Target: a protein-tyrosine-phosphatase from Halomonadaceae, or possibly one domain of it.

Target sequence: MIRVLFVCLGNICRSPMAEGLFLQGVQRKALEDRIEIDSCGVGDYHVGEPPDPRAQREAHQRDADISDLRGRVIRPDDFERFDYILCMDADNLSALRRMAPRDRRAHVGLLMDFSHEGTGVEIGDPYFGNTDNFEQVADQIAAGCQGLLEHIERREALG

Starting minibinder: QFIGDFYRRRFKKGLEIFKKEAEEGPPSPEQLKIIELLEEFSQRDASREEISEIFELVKDYKENNPQ

All structures and binding effects described here were predicted by computation, and none was measured in an experiment.

## Variant 1: G14F

G14F lowered predicted affinity relative to the starting design, which remained the running best. Binder Gly14, in helix 1, had only grazed target Phe128, and with phenylalanine there the complex could not be modelled reliably. The absence of a side chain may have left room that the target's ring needed.

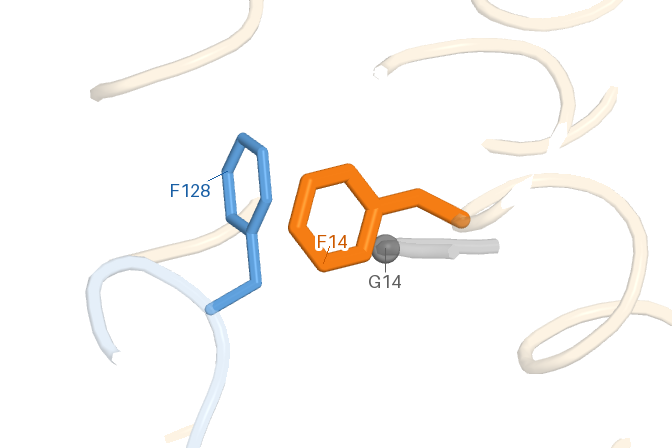
G14F beside target Phe128, with the old residue in gray, the new side chain in orange and the target in blue. Only one of the repeated predictions is pictured each time, with dashes for its possible hydrogen bonds; some don't hold up in repeat predictions, and the text doesn't count them.

## Variant 2: F6Y

F6Y left predicted affinity about the same and was not kept. In helix 1, binder Phe6 had rested against target Asp91 and Ala95. Tyrosine lay against target Leu9 and Asp91 and hydrogen-bonded to Asn92, while binder Arg10 lost contact with target Tyr127. The gains and losses may have cancelled.

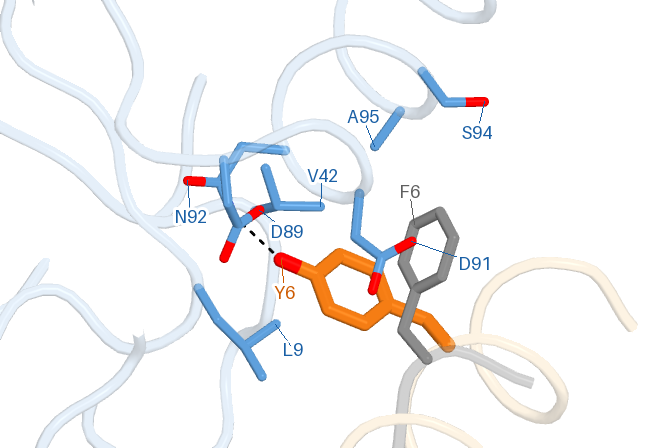
F6Y among target residues including Leu9, Asp91, Asn92 and Ala95.

## Variant 3: F2D/Q67Y

The predicted effect of F2D/Q67Y was neutral, and neither mutation was retained. Binder position 2, in helix 1, exchanged packing against target Arg98 for a salt bridge to it. At the binder's tail, Tyr67 settled against target Thr131, which glutamine had only brushed. Binder Phe6 also gained contacts with target Leu9 and Val42, without net benefit.

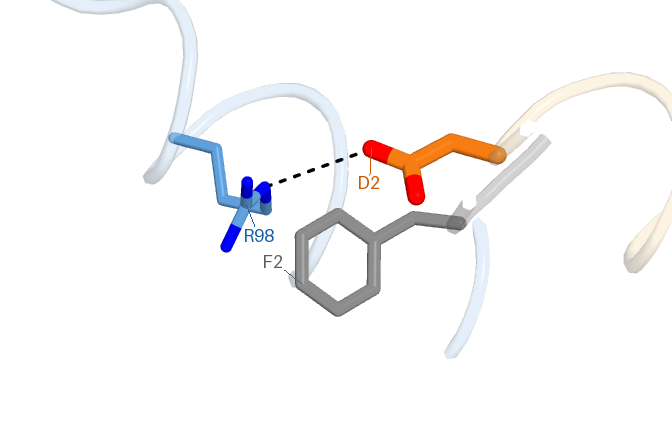
F2D beside target Arg98.

## Variant 4: E63L

Predicted affinity rose with E63L, which became the running best. Binder Glu63, in helix 3, had no persistent partner, whereas leucine just reached target Pro53. A nonpolar side chain plausibly suited the proline ring better than a carboxylate, though so light a contact was only a partial explanation.

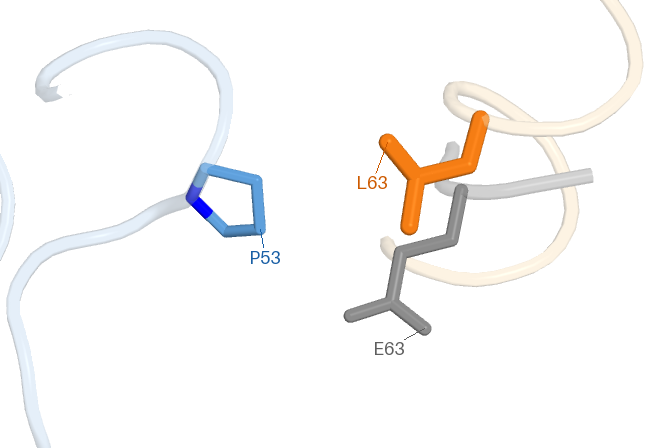
E63L beside target Pro53.

## Variant 5: F18M/L38P

F18M/L38P was expected to hurt binding severely and was discarded. Binder Phe18 in helix 1 and Leu38 in helix 2 had both pressed against target Phe128, and the variant had no dependable bound structure. Proline may have disrupted helix 2, and methionine may have loosened the aromatic packing, but their effects could not be separated.

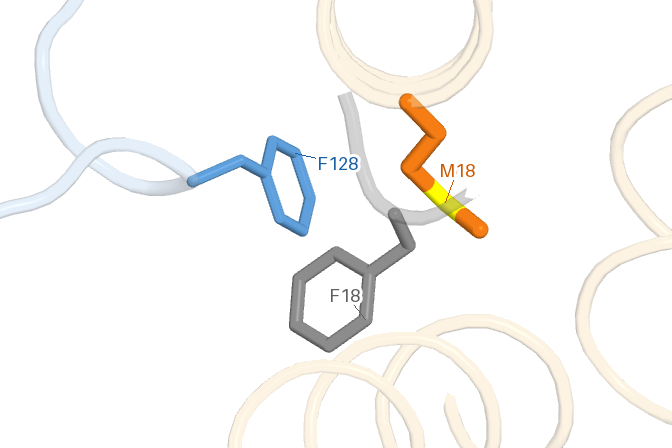
F18M beside target Phe128.

## Variant 6: K59R

K59R had a positive predicted effect and joined E63L in the running best. Binder Lys59, in helix 3, had skimmed target Tyr127. Arginine also came within marginal reach of target Glu49, Asp52 and Pro53. Its broad charged group may have complemented the two acids, although no salt bridge appeared.

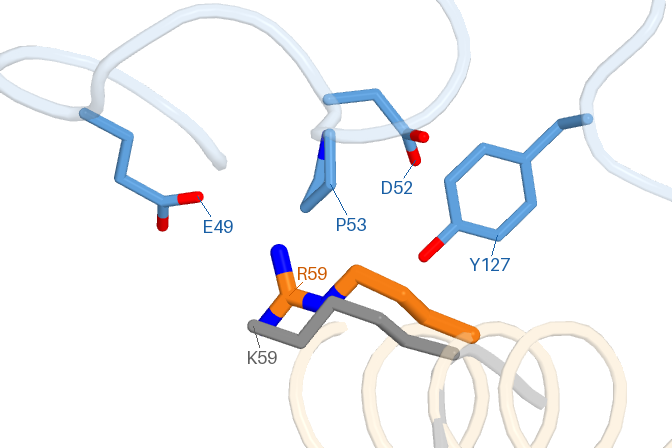
K59R with target Glu49, Asp52, Pro53 and Tyr127.

## Variant 7: K62H/Q67N

With K62H/Q67N, predicted affinity fell sharply, so the running best stood. Binder Lys62, in helix 3, had lain along target Phe128 and Gly129, hydrogen-bonding to the Phe128 backbone and to Asn130. Histidine kept that packing but bonded instead to target Arg54 and the Gly129 backbone, while the binder's terminal Asn67 met target Asn130.

Farther away, binder Ile3 left target Val42, and binder Arg48 lost its hydrogen bond to the target Asp44 backbone. This suggested a wider shift in fit, attributable to neither mutation alone.

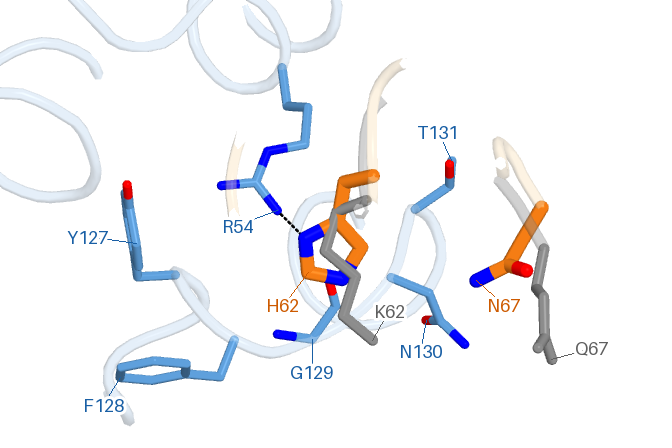
K62H/Q67N with target residues including Arg54, Phe128, Gly129 and Asn130.

## Variant 8: R10L

R10L was expected to help binding and was carried forward. Binder Arg10, in helix 1, had contacted target Leu9, Asp125 and Phe128, forming a salt bridge with the aspartate. Leucine retained only the packing against Asp125 and Phe128. Binder Phe2 also lost packing with target Met99, as did binder Lys62 with target Phe128 and Gly129.

These losses did not explain the gain. One possibility was that burying a charge beside the Phe128 ring had cost more than the salt bridge returned.

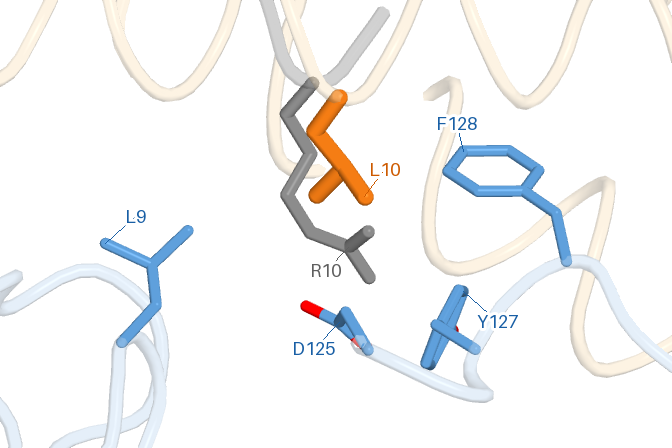
R10L with target Leu9, Asp125, Tyr127 and Phe128.

## Variant 9: F2E

F2E made little difference to predicted affinity and was set aside. Binder Phe2 had leaned on target Ala95 and Arg98, whereas glutamate formed a salt bridge with Arg98 and a hydrogen bond with Ser94. As with the earlier aspartate, an acid seemed a fair substitute for the ring.

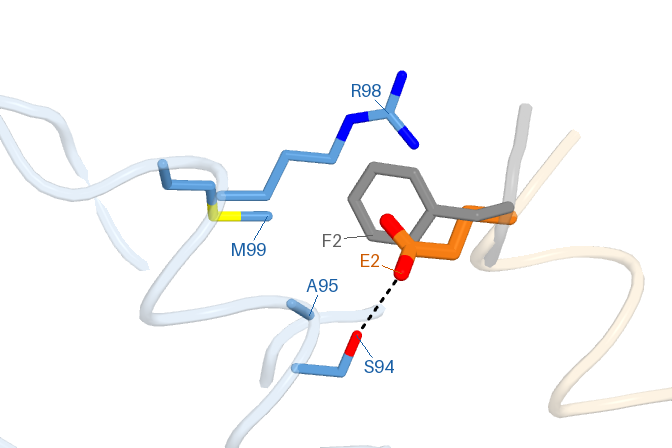
F2E with target Ser94, Ala95, Arg98 and Met99.

## Variant 10: K62R

Predicted affinity held steady with K62R, and the running best kept lysine. Both side chains lay against target Arg54 and hydrogen-bonded to the backbone of Phe128 and Gly129, which probably accounted for the tie. Arginine lost the bond to target Asn130 and brought its positive charge near that of Arg54, while binder Phe55 gained contact with target Phe128.

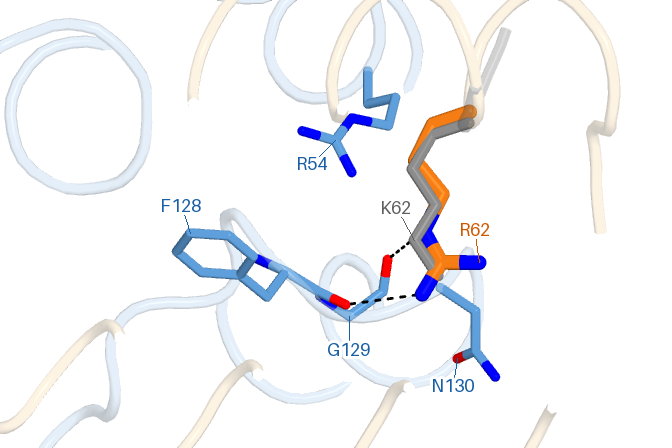
K62R with target Arg54, Phe128, Gly129 and Asn130.

## Variant 11: K62D

The predicted effect of K62D was negative, and it was dropped. Aspartate formed a salt bridge with target Arg54 but gave up lysine's hydrogen bonds to the target loop at Phe128, Gly129 and Asn130. A short carboxylate cannot donate to backbone carbonyls, and the new charge pair apparently did not compensate.

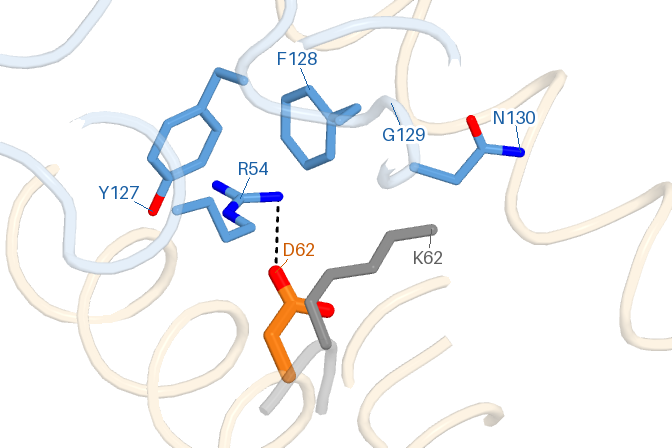
K62D with target Arg54 and Tyr127 through Asn130.

## Variant 12: E56R

E56R was expected neither to help nor to hurt, and was not adopted. Binder Glu56, in helix 3, had made no lasting target contact, and arginine only brushed target Tyr127. The position seemed too peripheral for this charge reversal to matter.

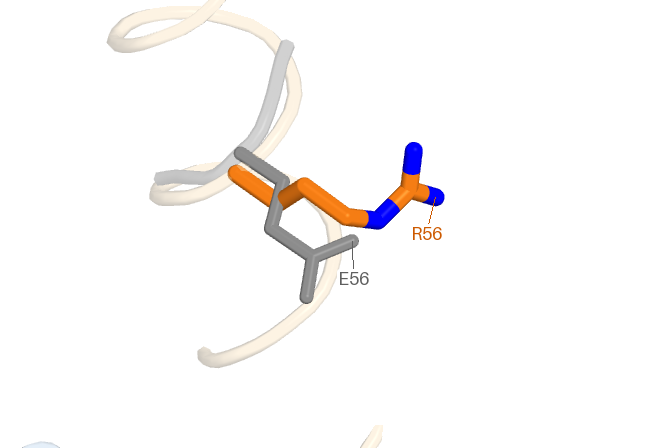
E56R, with no target residue near enough to be drawn.

## Variant 13: R9L

Predicted affinity fell with R9L, so arginine stayed. Binder Arg9, in helix 1, had formed a salt bridge with target Asp91, which the new leucine scarcely reached. Losing that pair was the likely cost. The same substitution had been favorable at binder position 10, so neighboring salt bridges were evidently not equally dispensable.

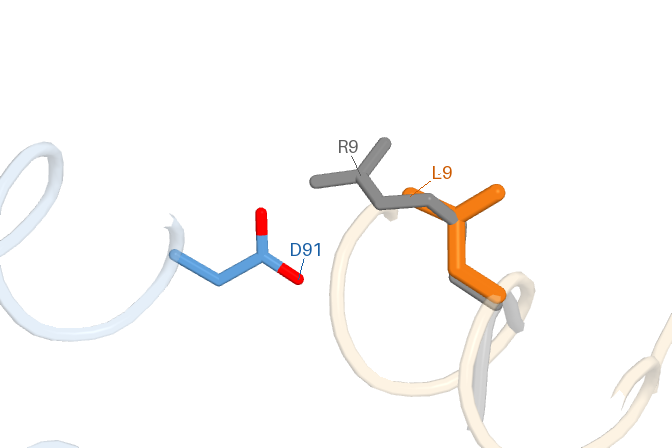
R9L beside target Asp91.

## Variant 14: L10F/K62L

L10F/K62L had a negative predicted effect and was not retained. Binder Phe10 added target Leu9 and Tyr127 to leucine's contacts, but binder Leu62 lost lysine's hydrogen bonds and only grazed target Arg54 and Tyr127. Binder Phe55 gained contact with target Tyr45, while binder Phe11 left target Phe128 and binder Arg48 lost its bond to the target Asp44 backbone. Crowding at position 10, lost anchoring at position 62, or both could have been responsible.

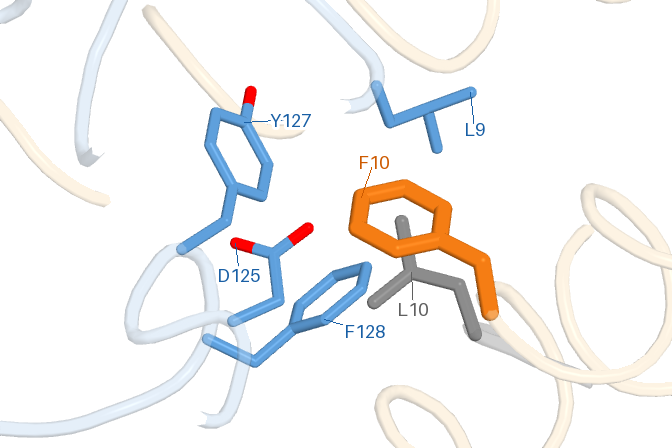
L10F with target Leu9, Asp125, Tyr127 and Phe128.

## Variant 15: I51M/K62Y

I51M/K62Y raised predicted affinity, and both helix 3 mutations entered the running best. Binder Met51 rested on target Tyr45, as isoleucine had. Binder Tyr62 traded lysine's hydrogen bonds for packing against target Phe128 while staying against Arg54, and binder Lys13 gained a hydrogen bond to the target Asp125 backbone.

Tyrosine's ring may have suited its arginine and phenylalanine neighbors. However, histidine had touched both in an unfavorable variant, and neither of the present mutations was tested alone.

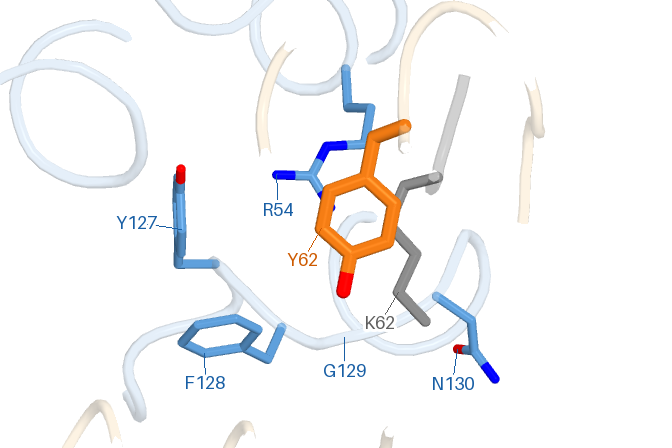
K62Y with target Arg54 and Tyr127 through Asn130.

## Variant 16: I54L

I54L left predicted affinity essentially unchanged and was not carried forward. Neither residue at this helix 3 position engaged the target consistently, so the binder presumably absorbed the conservative swap without altering the interface.

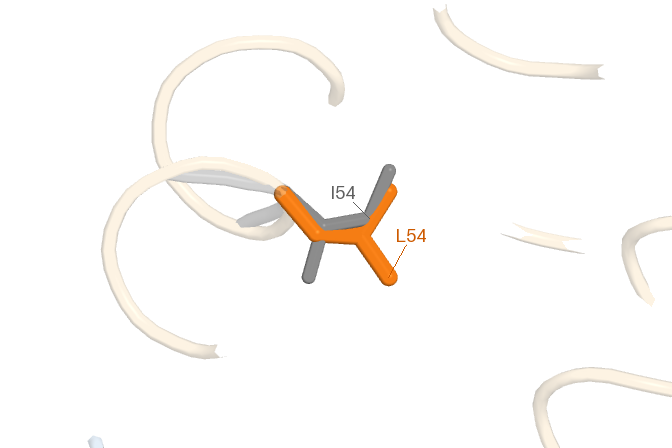
I54L, with no target residue close enough to show.

## Variant 17: Q1S/S52A

The predicted effect of Q1S/S52A was positive, making it the running best. Neither the binder's first residue nor position 52 in helix 3 held a target contact before or after, so contacts did not explain the result. Alanine favors helices more than serine and might have steadied helix 3, but its contribution was not isolated.

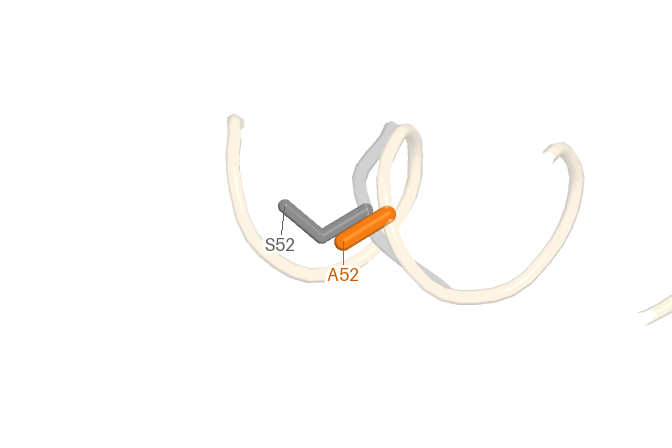
S52A, with no target residue within drawing range.

## The final design

The overall best design carried Q1S/R10L/I51M/S52A/K59R/K62Y/E63L. Its predicted binding was far better than that of the starting design, and its interface was modelled with confidence.

Final sequence: SFIGDFYRRLFKKGLEIFKKEAEEGPPSPEQLKIIELLEEFSQRDASREEMAEIFELVRDYYLNNPQ

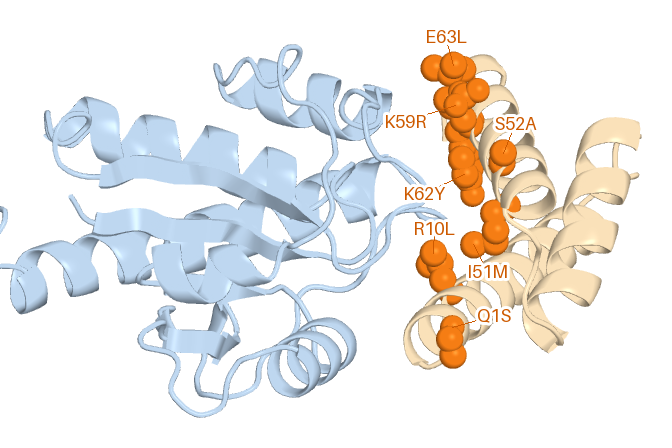
The whole final complex, with the target in pale blue, the binder in pale orange and side chains that differ from the start as orange spheres.

## What the target wanted from a binder

The predictions favored a nonpolar pocket around target Phe128, built from binder Leu10, Phe11, Ile17, Phe18, Leu38, Val58 and Tyr62, with glycine at position 14. Aromatic or hydrophobic side chains also covered target Tyr45, through binder Tyr7, Met51 and Phe55, and target Leu9, through binder Phe6 and Tyr7. Binder Phe55 additionally met target His46 and Tyr127. Binder Arg9 and Arg48 supplied positive charges for target Asp91 and Asp44. Several of these positions were never mutated, so their roles rested on the modelled structures alone.

Along binder helix 3, the predictions preferred arginine at 59 and leucine at 63. At 62, lysine and arginine were comparable, and tyrosine did better in combination with Met51. Binder position 2 accepted either phenylalanine or an acid, and positions 6, 54 and 56 tolerated the swaps tried.

The predictions argued against a bulky ring at binder position 14, leucine in place of Arg9, and aspartate at 62. They also disfavored F18M/L38P, K62H/Q67N and L10F/K62L as pairs, all of which altered the surroundings of target Phe128.